The target is a thiol-disulfide isomerase or thioredoxin from Lentibacillus.

Target sequence: MKLRDQMPGLEGATDWLNSKPLSKTNWIGEVPVLVYFWSVSCETCKNAIPKLNQLYNSYDGRLAMIAVHMPRTQGDYERAEVRRSAEAHHISQPILIDNDHQLTSRFKTRYVPAFYLFDQDGRLRHKHSGHGGIRTLERRISKIITEIN

Starting minibinder: MDELIAKLYELLELFREAGDEVMYEQAKEFIEDVESLDSSLITDDEMEDYFDMYAEFLEEFKERNQ

The predicted pose of the binder on its target:
Amino acid sequence: MKLRDQMPGLEGATDWLNSKPLSKTNWIGEVPVLVYFWSVSCETCKNAIPKLNQLYNSYDGRLAMIAVHMPRTQGDYERAEVRRSAEAHHISQPILIDNDHQLTSRFKTRYVPAFYLFDQDGRLRHKHSGHGGIRTLERRISKIITEIN
Amino acid sequence: MDELIAKLYELLELFREAGDEVMYEQAKEFIEDVESLDSSLITDDEMEDYFDMYAEFLEEFKERNQ
């Protein structure tokens, strides 16, 4: 994905946790969206999740957030394991289970964790992979939210 | 962009020489992300974010190896 690309569609999810199926049209024109990719087998992803939960809760609907589960190992395909891990790590944001790698392919995600930040018009403003850079991500989120005002 | 990529490859070599496999793999992933960006579309302000992430990598490496 390139900066300024439109947010890919969310179709083809294996399942959704913590919400009914959502569409990008739920947020375009309203709020910025952070899409992040994680796996049950990814310890660095799970280490980042507490901060992502804080961001989700602190913005209280002014930032939409979607946790896309990307399986990497055989155990990652188990929906019950995704649910158990999400509960253990207190993920309350919508979770998209991507067992067919539909979103992974559209986003061209290669590594987890991966972060894709879209502004309120659904245009990509920031992306990176790896558990580092969360402080920079927070700052970019704040700037985009300030721009709406 | 060329300056940032050059700095990141210097970090990659630093991390390899230190034997810090965790930081080395993260730097490789970050370089791939930066190389995938279209430099004609990135603003100076957005480019500064990636330089700030470079600084975060260096800070984390120093903490881990001190």
């Amino acid at each position: 994905m390139k900066l300024r690309d439109q947010m890919p569609g969310l179709e083809g999810a294996t399942d959704w946790l913590n919400s009914k199926p959502l569409s990008k049209t739920n947020w375009i024109g309203e709020v910025p969206v952070l899409v992040y990719f994680w796996s049950v087998s990814c310890e660095t992803c799970k280490n980042a999740i507490p901060k992502l939960n804080q961001l989700y809760n602190s913005y209280d609907g002014r930032l939409a957030m979607i946790a896309v589960h990307m399986p990497r190992t055989q155990g990652d395909y188990e929906r019950a394991e995704v649910r158990r891990s999400a509960e253990a790590h207190h993920i309350s944001q919508p979770i998209l289970i991507d067992n067919d790698h539909q979103l992974t392919s559209r986003f061209k995600t290669r590594y987890v964790p991966a972060f894709y930040l879209f502004d309120q018009d659904g245009r990509l403003r920031h992306k990176h992979s790896g558990h580092g850079g969360i402080r920079t991500l927070e700052r970019r989120i704040s700037k985009i939210i300030t721009e709406i005002n | 962009m060329d300056e940032l990529i050059a700095k990141l490859y210097e970090l990659l070599e630093l991390f390899r020489e230190a034997g810090d496999e965790v930081m080395y793999e993260q730097a490789k992933e970050f370089i791939e992300d930066v190389e995938s960006l279209d430099s004609s579309l990135i603003t100076d302000d957005e480019m500064e974010d990636y330089f700030d992430m470079y600084a975060e990598f260096l800070e984390e490496f120093k903490e881990r190896n001190q």

All structures and outcomes here are computed predictions, not laboratory measurements.

## Round 1: Glu32Lys

Problem: In the binder's second helix, Glu32 salt-bridges target Arg110 and hydrogen-bonds to target Tyr111. Does Glu32Lys help or harm predicted binding?

Solution: It helps, and this variant becomes the template for further swaps. Lys32 rests against Arg110 despite their like charges, while binder Gln26 gains backbone hydrogen bonds to target His131 and Gly132. These may outweigh the lost bridge.

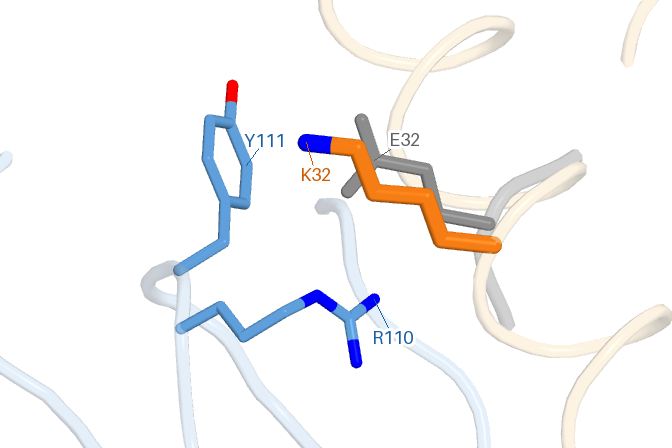
Glu32Lys beside target Arg110 and Tyr111, with the old side chain gray, the new one orange and target residues blue. The close-ups each come from a single predicted structure, whose polar contacts are dashed; the text counts only contacts that most of the models share.

## Round 2: Phe30Tyr/Asp33Phe/Leu37Val

Problem: Binder Phe30 touches target His128, Asp33 contacts target Arg110, His128 and Ser129, and Leu37 meets target Leu3. Might Phe30Tyr/Asp33Phe/Leu37Val be expected to bind more poorly?

Solution: No; it is predicted to bind better and becomes the template. Tyr30 and Val37 keep the old partners, while Phe33 settles against target Lys2, Leu3 and Lys127. Covering their nonpolar portions plausibly helps, though no swap is tested alone.

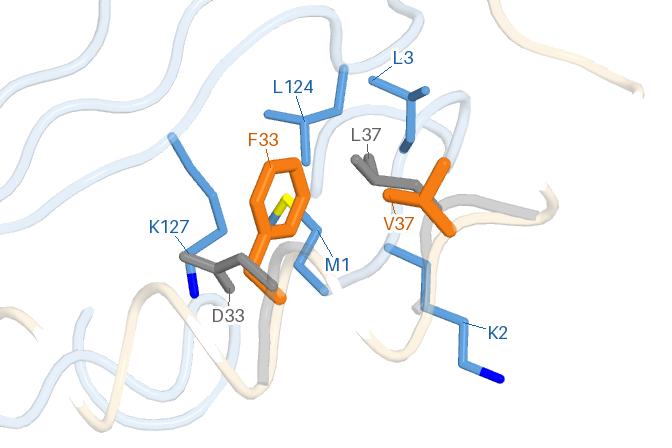
Asp33Phe/Leu37Val near target Lys2, Leu3 and Lys127, with the old binder overlaid on the new pose.

## Round 3: Val22Ile/Glu46Asp

Problem: Binder Val22 has no lasting target contact, while Glu46, in the third helix, salt-bridges target Arg4 and Arg125. What happens to predicted binding with Val22Ile/Glu46Asp?

Solution: It falls sharply, so the template stays. Ile22 finds no partner, and Asp46 pairs with target Arg140 instead. The shorter acid may struggle to reach the original arginines.

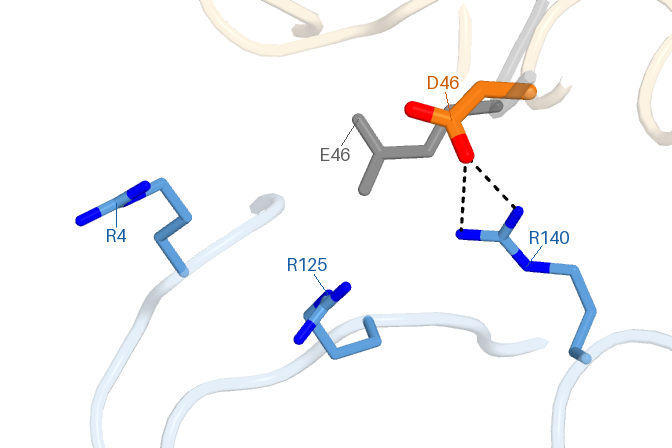
Glu46Asp with target Arg4, Arg125 and Arg140.

## Round 4: Gln26Met/Glu46Asp

Problem: Binder Gln26 lies against target Ser129 and Gly130, and Glu46 pairs with target Arg4 and Arg125. Is predicted binding better with Gln26Met/Glu46Asp?

Solution: No, much worse, and neither swap is kept. Met26 adds contact with target Tyr111, but Asp46 again turns to target Arg140. Suspicion falls on the recurring swap.

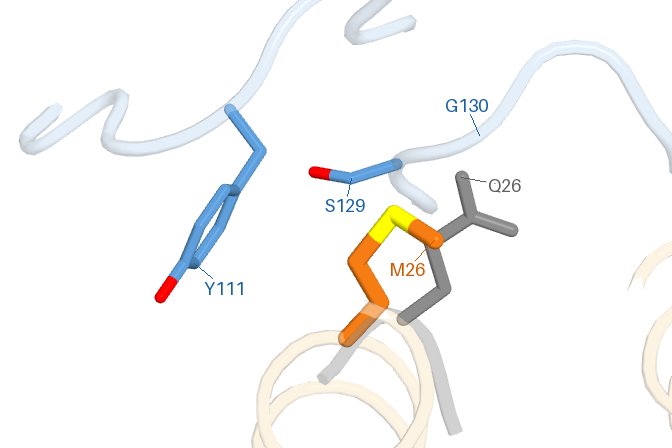
Gln26Met with target Tyr111, Ser129 and Gly130.

## Round 5: Glu46Asp

Problem: Take binder Glu46 alone, with its bridges to target Arg4 and Arg125. How does Glu46Asp affect the computed favourability of binding?

Solution: It goes down, and the template stands. Asp46 trades those partners for target Arg140, which binder Asp45 loses. Charge is unchanged, so reach probably matters.

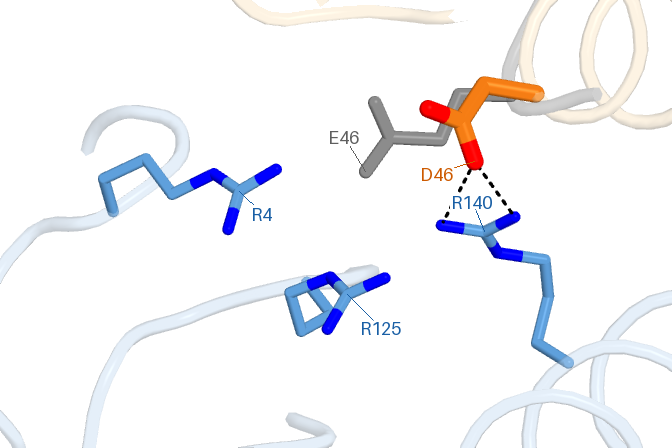
Glu46Asp among target Arg4, Arg125 and Arg140.

## Round 6: Val37Ala/Glu56Asp/Phe57Val

Problem: Binder Val37 touches target Leu3, Glu56 hydrogen-bonds to target Gly133, Arg135 and Thr136, and Phe57 grazes target Ser129 and Gly132. Does Val37Ala/Glu56Asp/Phe57Val help or harm predicted binding?

Solution: It harms, and the swaps are dropped. Ala37 and Asp56 keep the same partners, while Val57 loses touch. Smaller side chains may fit less snugly, but no single culprit emerges.

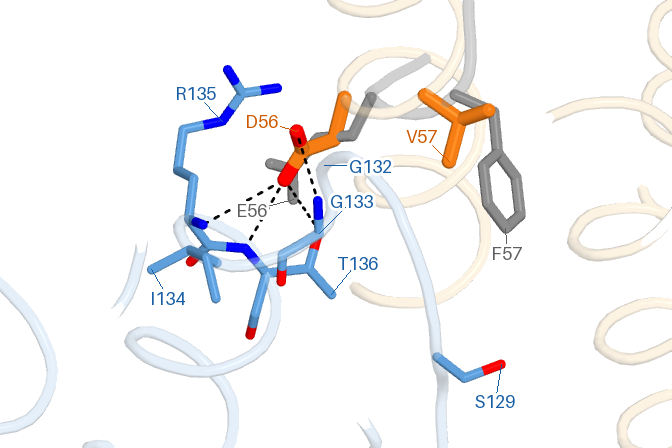
Glu56Asp/Phe57Val near target Ser129, Gly132, Gly133, Arg135 and Thr136.

## Round 7: Phe33Gln/Ser36Gln/Met53Leu

Problem: Binder Phe33 covers target Lys2, Leu3 and Lys127, Ser36 touches that Lys2, and Met53 meets target His126, His128, Gly133 and Thr136. Should we expect poorer binding from Phe33Gln/Ser36Gln/Met53Leu?

Solution: Yes, far poorer binding is expected, so the template holds. Gln33 retains only Lys127, Gln36 has no stable contact, and Leu53 loses His126. Reduced packing is the likely cost.

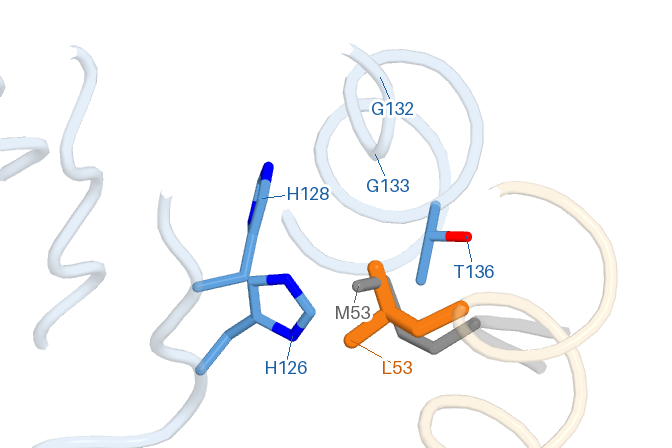
Met53Leu with target His126, His128, Gly133 and Thr136.

## Round 8: Lys32Glu/Glu46Asp

Problem: Binder Lys32 now lacks a steady partner, while Glu46 bridges target Arg4 and Arg125. What happens to predicted binding with Lys32Glu/Glu46Asp?

Solution: It stays roughly level, and the template is unchanged. Glu32 makes no lasting contact. This time Asp46 keeps Arg4 while reaching target Leu3 and Arg140, which may explain why the shorter acid is tolerated here.

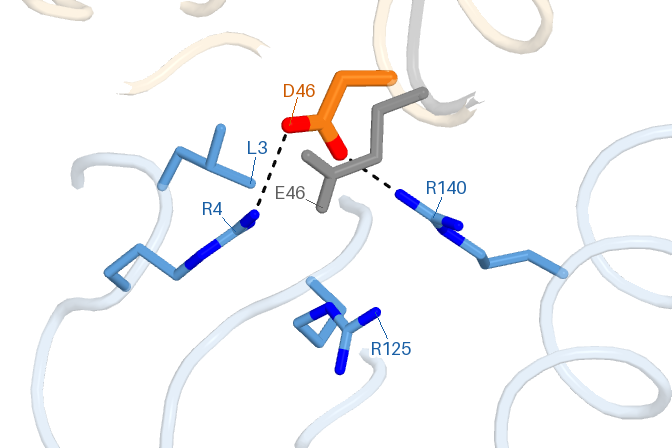
Glu46Asp with target Leu3, Arg4, Arg125 and Arg140.

## Round 9: Tyr30Lys/Glu46Ala/Asp49Asn

Problem: Binder Tyr30 leans on target His128, Glu46 bridges target Arg4 and Arg125, and Asp49 engages target Thr136 and Arg140. Is predicted binding better with Tyr30Lys/Glu46Ala/Asp49Asn?

Solution: No, far worse, and the variant is discarded. It cannot be placed reliably on the target, so its contacts are unknown. Removing acids and adding lysine probably suits this basic surface poorly.

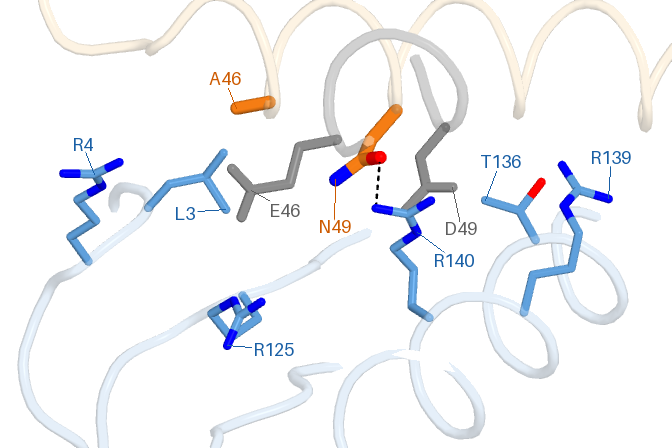
Glu46Ala/Asp49Asn with target Arg4, Arg125, Thr136 and Arg140.

## Round 10: Glu25Met/Gln26Met

Problem: Binder Glu25 hydrogen-bonds to target Tyr111, and Gln26 touches target Ser129 and Gly130. How does Glu25Met/Gln26Met affect the computed favourability of binding?

Solution: It drops steeply, so the template remains. The methionines touch the same residues, but the Tyr111 hydrogen bond disappears, as does binder Asp45's bridge to target Arg140. This edge may prefer polar side chains.

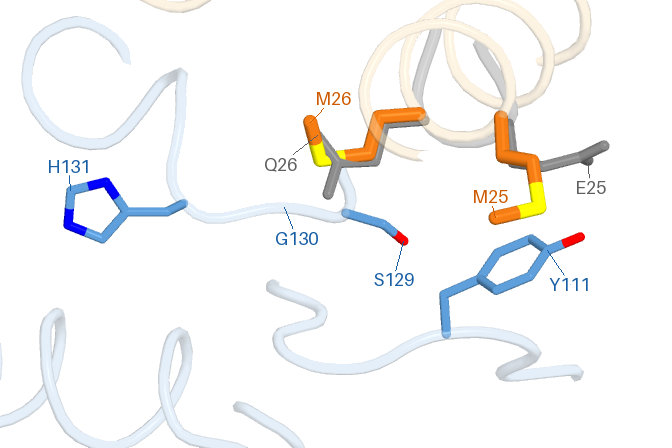
Glu25Met/Gln26Met with target Tyr111, Ser129 and Gly130.

## Round 11: Val37Ile/Glu46Pro/Phe57Tyr

Problem: Binder Val37 meets target Leu3, Glu46 bridges target Arg4 and Arg125, and Phe57 brushes target Ser129 and Gly132. Does Val37Ile/Glu46Pro/Phe57Tyr help or harm predicted binding?

Solution: It harms greatly, and nothing carries forward. Ile37 keeps Leu3, while Pro46 and Tyr57 only skim the target. Proline removes the salt bridges and may also disturb the helix.

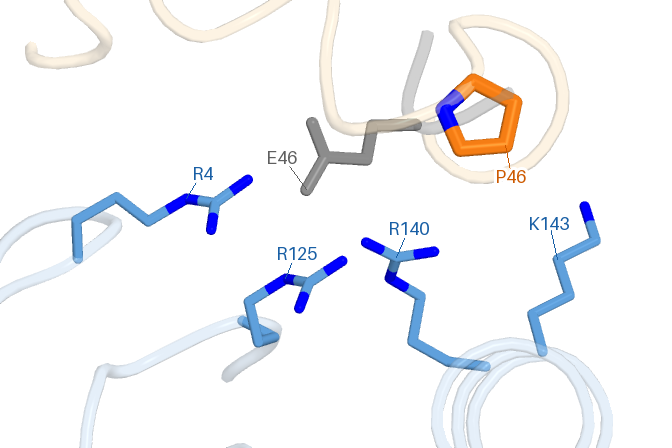
Glu46Pro with target Arg4, Arg125, Arg140 and Lys143.

## Round 12: Glu48Lys/Glu59Asp/Glu60Met

Problem: Binder Glu48 has no steady partner, Glu59 bridges target Arg135, and Glu60 hydrogen-bonds to target His131 and touches Gly132. Might Glu48Lys/Glu59Asp/Glu60Met be expected to bind more poorly?

Solution: Yes, much poorer binding is expected, and the template stays. Lys48 finds no partner and Asp59 keeps the bridge, but Met60 merely rests on His131. The lost hydrogen bond and reduced negative charge may both contribute.

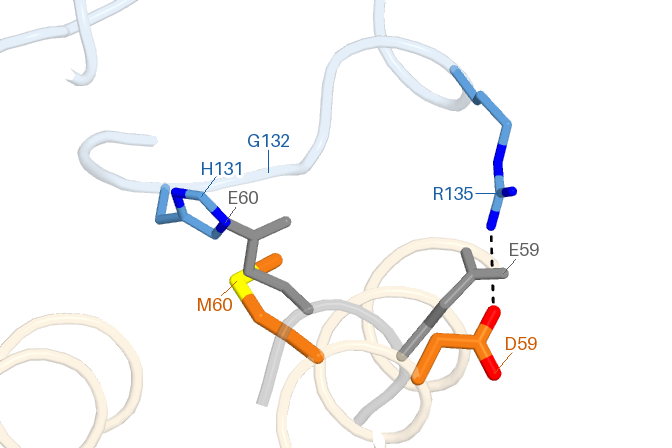
Glu59Asp/Glu60Met with target His131, Gly132 and Arg135.

## Round 13: Ser36Glu/Ala55Gly

Problem: Binder Ser36 touches target Lys2, while Ala55 makes no lasting target contact. What happens to predicted binding with Ser36Glu/Ala55Gly?

Solution: It goes down, and the pair is set aside. Glu36 still touches Lys2, but binder Asp45 loses its hold on target Arg140. Flexible glycine may loosen the third helix.

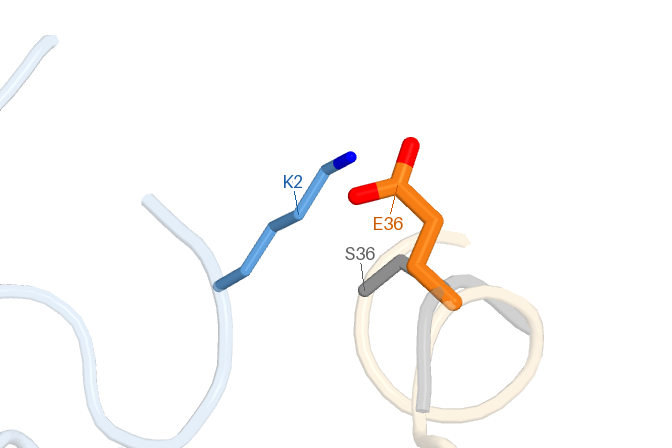
Ser36Glu beside target Lys2.

## Round 14: Leu4Ala/Ser36Glu

Problem: Binder Leu4, in the first helix, has no stable target contact, and Ser36 meets target Lys2. Is predicted binding better with Leu4Ala/Ser36Glu?

Solution: Yes, better, and this becomes the template. Ala4 stays off the interface and Glu36 keeps Lys2. Elsewhere, binder Phe33, Asp45 and Glu56 gain interactions with target Leu124, Arg139 and Arg135, respectively. The binder may settle differently, though neither swap can claim the credit alone.

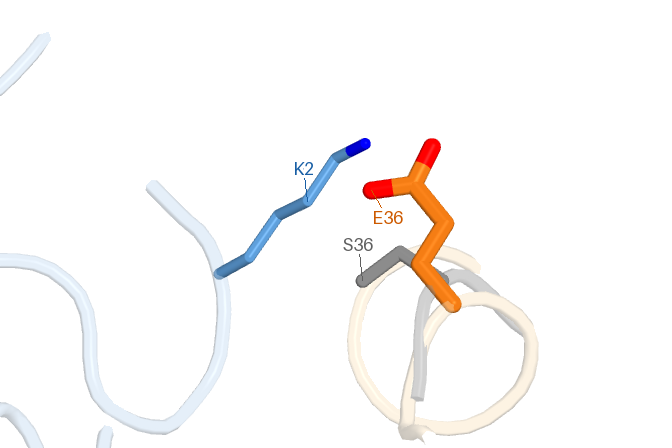
Ser36Glu next to target Lys2.

## Round 15: Tyr30Gln/Glu36Gln

Problem: Binder Tyr30 rests on target His128, and Glu36 on target Lys2. How does Tyr30Gln/Glu36Gln affect the computed favourability of binding?

Solution: It falls a long way, so the template holds. Gln30 only grazes target Lys127 and His128, while Gln36 keeps Lys2. Losing the ring's packing, the acid's charge or both could be responsible.

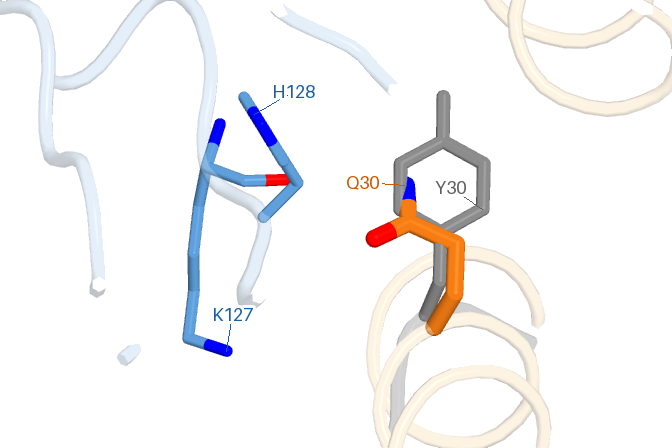
Tyr30Gln with target Lys127 and His128.

## Round 16: Glu25Asp

Problem: Binder Glu25 lies against target Tyr111 and hydrogen-bonds to it. Does Glu25Asp help or harm predicted binding?

Solution: Neither, really, and the template keeps Glu25. Asp25 touches Tyr111 without the hydrogen bond, suggesting that this bond matters little and does not by itself explain round 10.

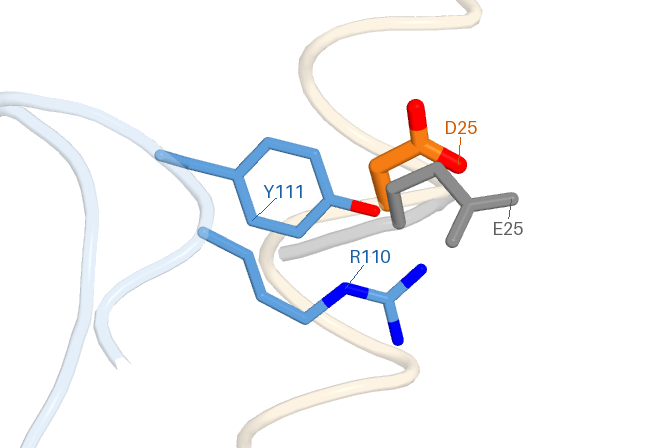
Glu25Asp with target Arg110 and Tyr111.

## What the predictions favor

The best design is the round 14 template, carrying Leu4Ala/Phe30Tyr/Glu32Lys/Asp33Phe/Ser36Glu/Leu37Val. It is predicted to bind far better than the start, with a confidently modelled interface.

Final sequence: MDEAIAKLYELLELFREAGDEVMYEQAKEYIKFVEEVDSSLITDDEMEDYFDMYAEFLEEFKERNQ

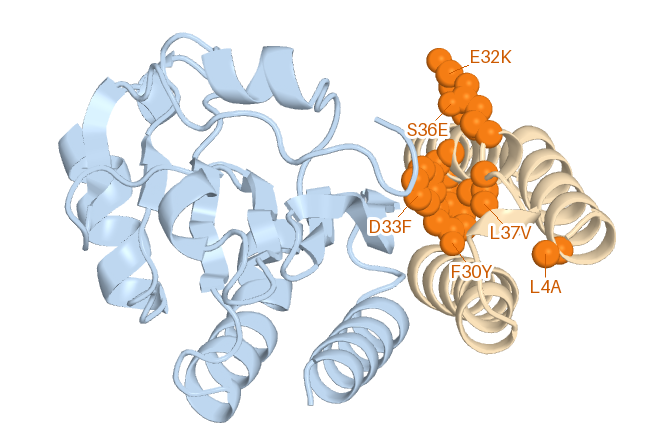
The final complex, with the target pale blue, the binder pale orange and side chains changed from the start as orange spheres.

The predictions favor an acidic third helix facing this target's basic surface. Binder Asp45, Glu48, Asp49 and Asp52 gather around target Arg139, Arg140 and Lys143. Binder Glu56 and Glu59 pair with target Arg135, and Glu60 hydrogen-bonds to target His131. At binder position 46, glutamate is the only residue tried that spans target Arg4 and Arg125.

They also favor substantial packing beside those charges: an aromatic ring at binder position 30 against target His128, phenylalanine at 33 over target Lys2, Leu3, Leu124 and Lys127, and methionine at 53 reaching target His126. Polar residues appear to suit binder positions 25 and 26. These preferences rest mostly on combined swaps, so each is tentative.

The changes to avoid, by these predictions, are shortening or removing binder Glu46, stripping acids from the third helix, putting proline or glycine into it, and trading the rings at 30 and 33 for polar side chains.